Nanobody mutations against a Bacteroidota beta-barrel protein

The surface covered by this nanobody lay mostly on the beta strands of its target, an outer membrane protein beta-barrel domain-containing protein from Bacteroidota. It extended into neighbouring loops and mixed aliphatic and aromatic side chains with charged ones. Every structure and every effect on binding described here was a computational estimate, and none was measured.

Target sequence: MKKFNYTLTIALIAMFSINVSAQTETKLGGFLAYGTEIENLGIGVNAEFPIADNFTISPALIYYLPKDESGINISWFEVNANANYYFLAEDNIDVYGIAGLNYSSVKVDYDDAFGGFGGSYSASDGRIGLNIGGGANFNLSGNITPFAELKYVVIDGGQLVIAGGVKFNI

Starting nanobody: QWQLVESGGGLVQAGGSLRLSCTASGFDSPILFEGWYRQTAGNEREWVAFIDHHDVTGYADSVKGRFTISRDNAKNTVYLQMNSLKPEDTAVYYCAAVLVMRPELSWGQGTPVTVSS

Predicted structure:
């Protein structure tokens, strides 16, 4: 099994070497996300800044649709700071790995529905975790690049997040 | 799997006191909000009291001045001190919480409280 592991490792290194291409343009994007543990949709925006050959930094924000439950409104958002490493570049598709930081925050709102509480009240808190995942850009003719991402948020009570949307060169 | 376990319910005479406890265990993220709800047969659960992670509290009008919610973070336990109990306070009392990474209410099993006249 050691020879198999070395062969796989060498093949992965060679694949990165062969398929490496520079990402030279800043991109802005908009996307929909689905959090598999919260079972809810979110709306997100991102940017992608080239910093080195095949590396970009990609900040992103995701706001998930609120839930109403038992007199309270519960909402969730993420702030992401990702590094993307592009290990496959073809004429029609680029594929990248994702590693980054995640700040996930939940907010609970109350209103007069609690009877006698008086006015509105909110509580919020958040946690820092790690993103690990992958994505693909689908290179079409024109200035719009569809993309898809899959990431796992390594955090207390982590989740898989599926996203899809479009990026624009700027 | 994380859970909430209520205790301290029972039978008490009107005018008496009980202290309910809600202990959280096995959770994988911080608790943002905890509350007590109660339910009588054939009715929806009604809110009684809450406490958040900054110790902000709130009470339903029907219990204000009689009930006090508090927290012991070392024990992961929230208490509901119920004084001057009335027969109308008879219900099954449920603990509920929202975790930072679980943005929906999670419920305990309930603890019955009976206030006799």

Residues are numbered sequentially along each chain, without an antibody numbering scheme. Each trial altered the working design, the best variant up to that point.

Trial 1 changed Val98 to Met in the binder's CDR3, where valine rested against the target's Val108. The variant came out behind in the prediction. Methionine could not be placed reliably, so the contacts offered no explanation.

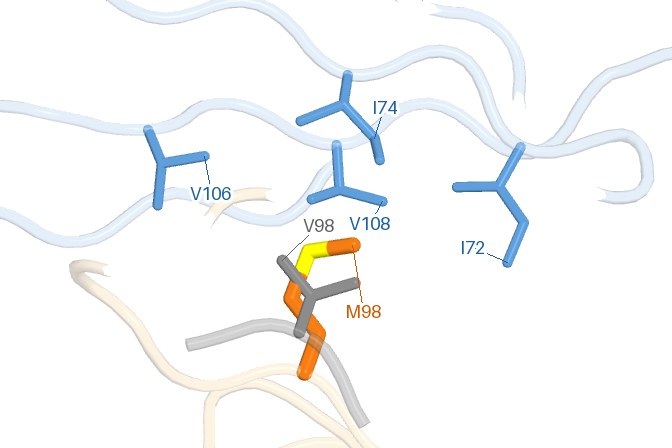
Val98 to Met, with the old side chain gray, the new one orange, and target residues Ile72, Ile74, Val106 and Val108 blue. Only one of the repeated predictions is pictured each time, with dashes for its possible hydrogen bonds; the text goes by what most predictions agree on, which may be fewer bonds.

Trial 2 combined Gly58 to Leu in CDR2 with Leu105 to Thr in CDR3. Gly58 grazed the target's Phe117, while Leu105 lay against target Glu69 and Ile72 and hydrogen-bonded to Glu69 through its backbone. The pair was predicted to be strongly deleterious. Neither new residue had a trustworthy modelled position, leaving the cause open.

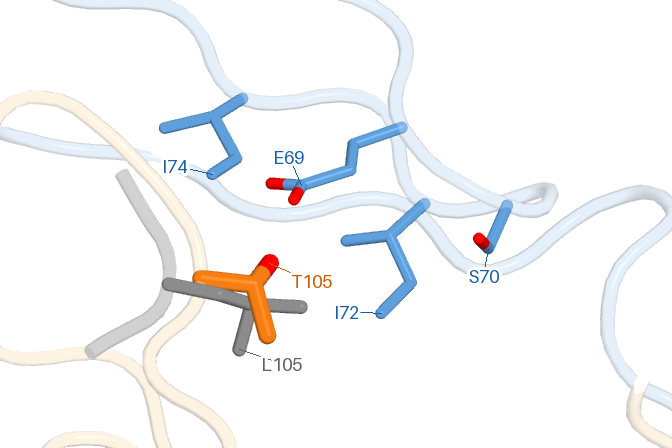
Leu105 to Thr, with target Glu69, Ser70, Ile72 and Ile74.

Trial 3 changed Met101 to Ser in CDR3, where methionine contacted the target's Trp76, Ile155 and Asp156. The mutation was expected to enhance affinity and entered the working design. Serine only brushed target Trp76, Arg127 and Asp156. Elsewhere, binder Phe33 gained packing against target Ile72 and Val108, while binder Pro30 left target Arg127 and binder Glu104 lost its salt bridge to target Lys67. A smaller residue may have let the nanobody settle closer to the hydrophobic strand surface.

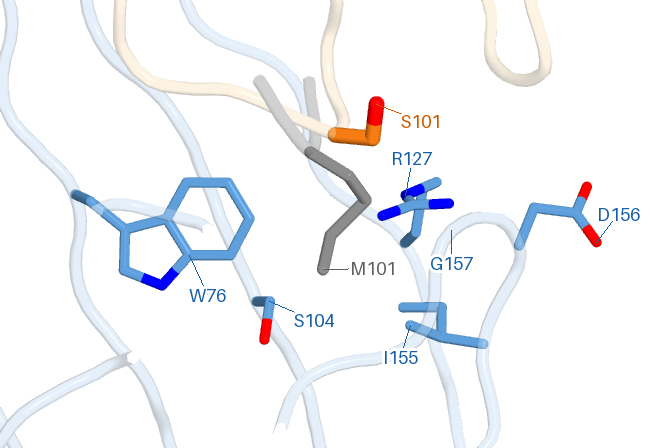
Met101 to Ser, with target Trp76, Arg127, Ile155 and Asp156.

Trial 4 changed Val100 to Pro in CDR3, where valine lay along the target's Asp125, Gly126 and Arg127. It was predicted to be neutral, and valine stayed. Proline kept only the Arg127 contact. Binder Asp52 switched its hydrogen bond from target Tyr121 to Tyr110, and binder Phe50 left Tyr121 to join Phe33 on target Phe114. Gains and losses may have roughly cancelled.

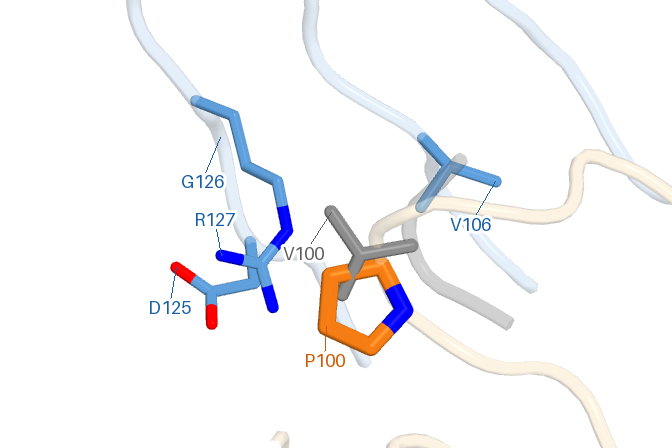
Val100 to Pro, with target Asp125, Gly126 and Arg127.

Trial 5 made neighbouring CDR2 mutations, His53 to Asn and His54 to Arg. His53 hydrogen-bonded to the backbone of target Ser124 and leaned on Asp125, whereas His54 had no consistent partner. This variant came out ahead in the prediction and became the working design. Asn53 touched Asp125 only lightly, and Arg54 made no lasting contact. However, binder Phe33 and Phe50 reached target Phe114, and binder Val98 reached target Ile74. The benefit may have been indirect and could not be assigned to either mutation.

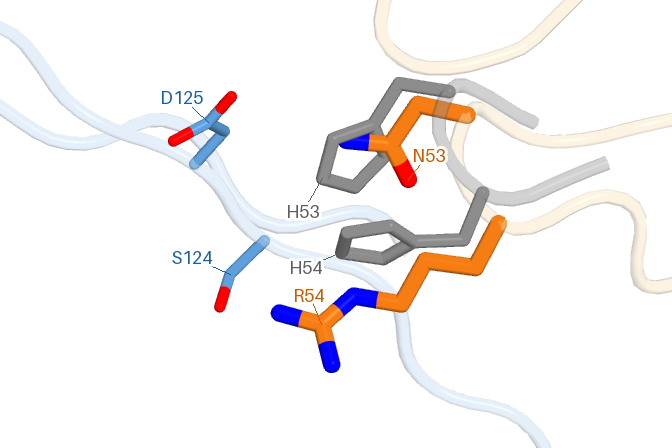
His53 to Asn and His54 to Arg, with target Ser124 and Asp125.

Trial 6 paired Leu32 to Phe in CDR1 with Arg102 to Lys in CDR3. Leu32 sat against the target's Val106, Val108, Ala123 and Ser124, and Arg102 skimmed its Trp76 and Val106. By the model, the variant was less likely to bind. Phenylalanine kept leucine's partners and added target Asp125, while lysine grazed target Glu37 and Trp76. Binder Phe33 shifted from target Phe114 to Tyr121. The new ring may have crowded a site that leucine already filled, although lysine could also have been responsible.

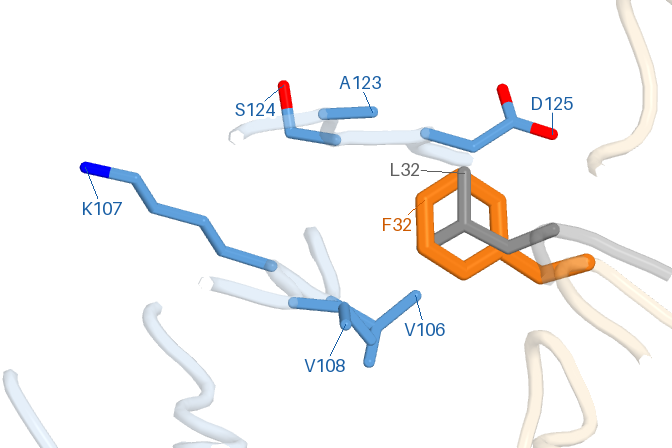
Leu32 to Phe, with target Val106, Val108, Ala123, Ser124 and Asp125.

Trial 7 changed Phe33 to Leu in CDR1 and Phe50 to Ala in CDR2. Phe33 contacted target Ile72, Val108 and Phe114, and Phe50 met target Phe114, Phe117 and Tyr121. The result was inferior by the score. Leucine rested on target Tyr110 instead, and alanine scarcely reached Phe117. Removing both rings probably left less hydrophobic surface buried.

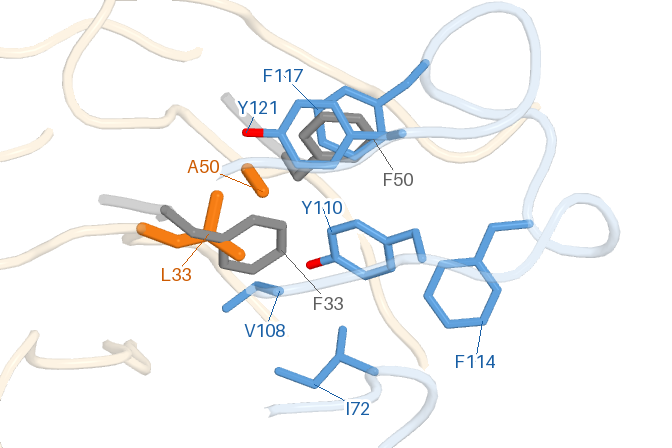
Phe33 to Leu and Phe50 to Ala, with target Ile72, Val108, Tyr110, Phe114, Phe117 and Tyr121.

Trial 8 changed Val56 to Ser in CDR2, where valine leaned on the target's Tyr121. The mutation was expected to reduce affinity. Serine made only glancing contact with that ring, and binder Phe33 and Phe50 both lost target Phe114. Serine lacks valine's methyl groups, which likely supplied the packing.

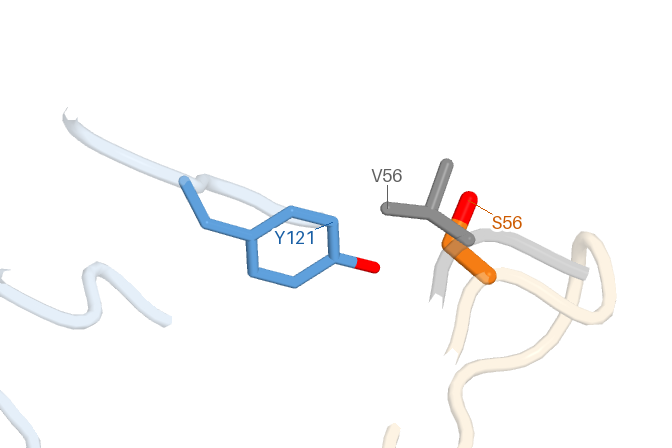
Val56 to Ser, with target Tyr121.

Trial 9 combined Phe33 to Trp with Val56 to Thr. Phe33 lay against target Ile72, Val108 and Phe114, and Val56 against target Tyr121. The pair was predicted to be beneficial, and both mutations joined the working design. Tryptophan kept Ile72 and Val108 and exchanged Phe114 for Tyr121, while threonine preserved valine's contact. The larger indole plausibly bridged the aliphatic patch and the tyrosine, and threonine retained a branched shape and a methyl group.

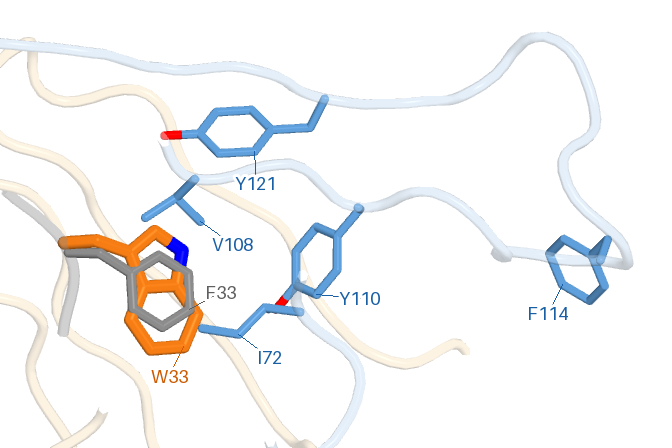
Phe33 to Trp, with target Ile72, Val108, Phe114 and Tyr121.

Trial 10 changed Val100 to Tyr, at the position lying along target Asp125, Gly126 and Arg127. It came out far behind in the prediction. Tyrosine hydrogen-bonded to Asp125 and still met Arg127 but lost Gly126, while binder Ser101 gained target Gly157. These contacts did not readily explain so large a drop. Perhaps the compact valine and proline fitted close to the strand where a bulky ring could not.

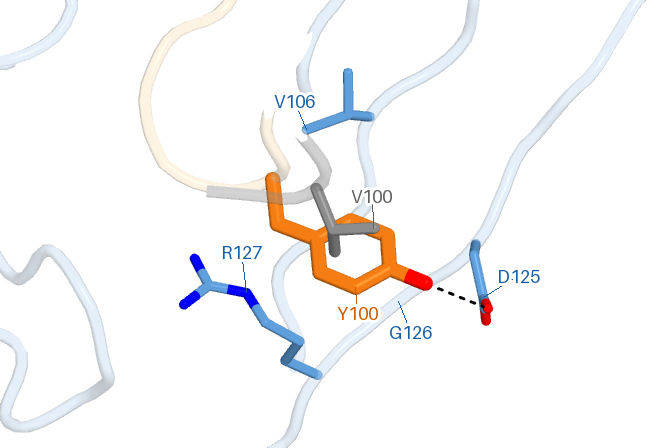
Val100 to Tyr, with target Val106, Asp125, Gly126 and Arg127.

Trial 11 changed Ser101 to Lys, replacing a residue in faint contact with target Trp76, Arg127 and Asp156. The model rated this variant less likely to bind. Lysine pressed against target Arg127 and Gly157, and the salt bridge from binder Glu104 to target Lys67 returned. As with methionine, a long side chain here may have hindered seating, and a positive charge beside arginine could have added repulsion.

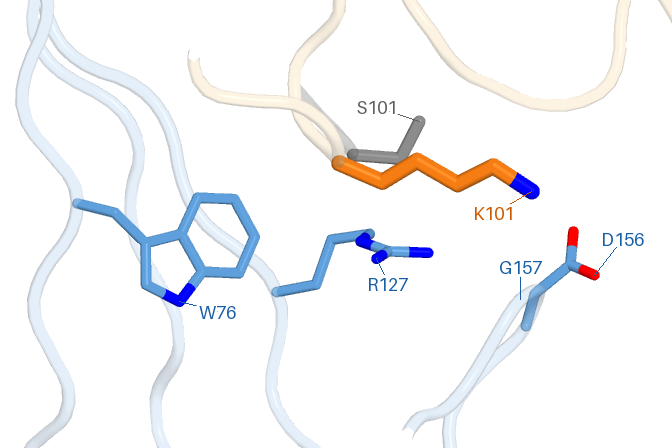
Ser101 to Lys, with target Trp76, Arg127, Asp156 and Gly157.

Trial 12 joined Arg102 to Lys with Leu105 to Pro. Arg102 brushed target Trp76 and Val106, and Leu105 contacted target Glu69 and Ile72, with its backbone hydrogen bond to Glu69. The combination was expected to reduce affinity greatly. Lysine again grazed target Glu37 and Trp76. Proline touched target Glu69 and Ile74 without the hydrogen bond, and binder Glu104 approached the like-charged target Glu39. Because proline has no amide hydrogen to donate, it was the likelier cause, though it was not tested alone.

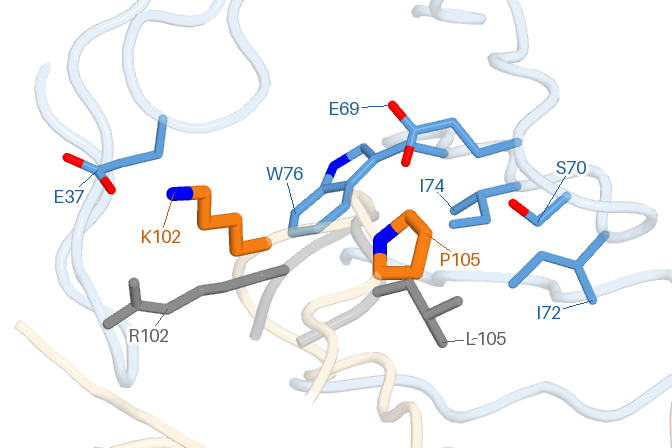
Leu105 to Pro and Arg102 to Lys, with target Glu37, Glu69, Ile72, Ile74 and Trp76.

Trial 13 changed Thr56 to Ser and Ser101 to Gly. Thr56 rested on target Tyr121, while Ser101 skimmed target Trp76, Arg127 and Asp156. By the score, the variant was inferior. Ser56 hardly reached the tyrosine, and glycine had no stable contact. Lost packing at position 56 would agree with trial 8, although glycine may also have loosened CDR3.

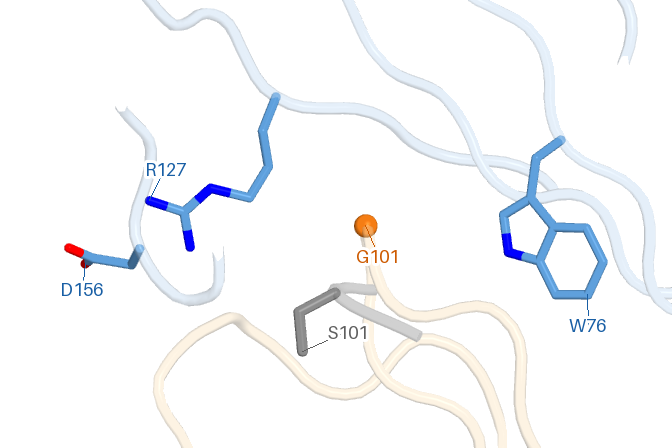
Ser101 to Gly, with target Trp76, Arg127 and Asp156.

Trial 14 changed Asp52 to Val in CDR2, where aspartate lay against target Tyr121 and hydrogen-bonded to it. The mutation was predicted to be highly deleterious. Valine contacted target Tyr110 and Ala123, and binder Trp33 also gained Tyr110, but binder Phe50 and Thr56 both lost Tyr121. Aspartate probably helped organize this aromatic cluster. In trial 4 it had found another tyrosine to bond with, an option unavailable to valine's side chain.

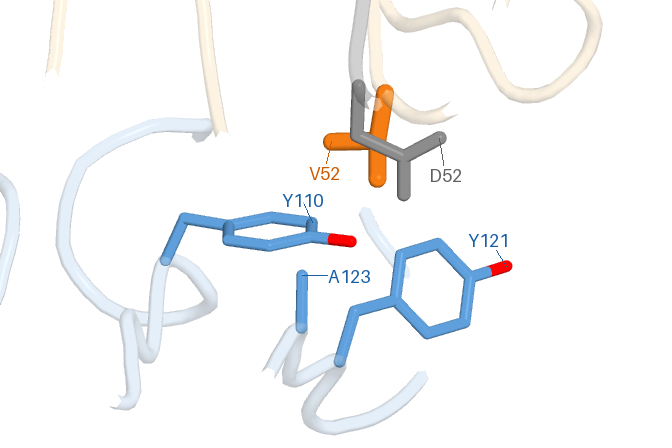
Asp52 to Val, with target Tyr110, Tyr121 and Ala123.

Trial 15 changed Trp33 to Phe, replacing the indole that spanned target Ile72, Val108 and Tyr121. This reversal came out behind in the prediction. Phenylalanine kept Ile72 and Val108 but met target Tyr110 in place of Tyr121, and binder Asp52 gained target Ala123. With Thr56 held constant, the comparison isolated an advantage for tryptophan, probably its broader reach.

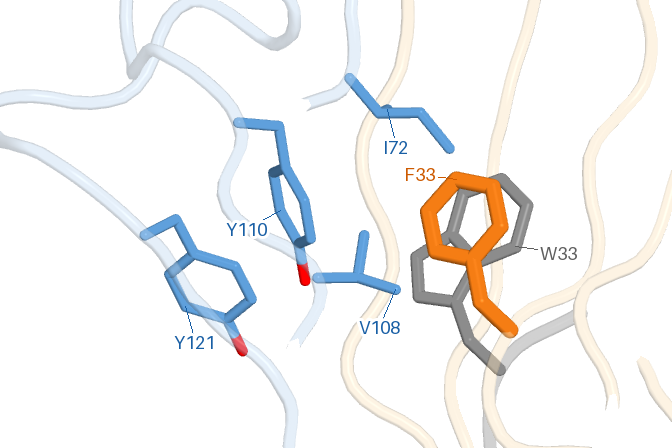
Trp33 to Phe, with target Ile72, Val108, Tyr110 and Tyr121.

The best design overall was that of trial 9, carrying Phe33 to Trp, His53 to Asn, His54 to Arg, Val56 to Thr and Met101 to Ser. It came out far ahead of the start in the prediction, and its interface was modelled with moderate confidence.

Final nanobody: QWQLVESGGGLVQAGGSLRLSCTASGFDSPILWEGWYRQTAGNEREWVAFIDNRDTTGYADSVKGRFTISRDNAKNTVYLQMNSLKPEDTAVYYCAAVLVSRPELSWGQGTPVTVSS

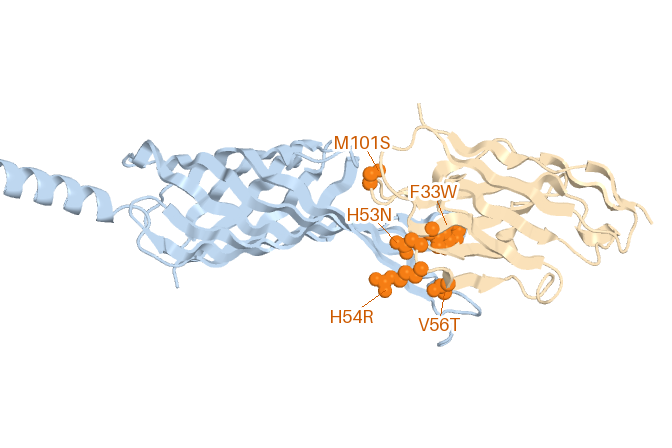
The final complex, with the target pale blue, the binder pale orange, and side chains that differ from the start as orange spheres.

Against this target, the predictions favored a binder that covered the hydrophobic strand surface around Ile72 and Val108 and engaged Tyr121. On the binder, that meant tryptophan at 33, a hydrogen-bonding aspartate at 52 and a branched, methyl-bearing residue at 56. Leucine at 32 and an aromatic ring at 50 also appeared suitable, though both were altered only in paired mutations. Asn53 and Arg54 were favored together, with Asn53 hydrogen-bonding to target Asp125 in the final model.

In CDR3, the predictions favored valine over methionine at 98, a compact residue at 100, a small serine at 101, and probably leucine at 105, with its backbone bonded to target Glu69. Binder Tyr37, Trp47, Pro103 and Trp107 also supported the interface but were never varied. The predictions argued against bulk at 100 and 101, serine at 56, valine at 52 and, less certainly, threonine or proline at 105. An added hydrogen bond or salt bridge was not enough to improve predicted binding, which seemed to depend more on how well each side chain fitted its site.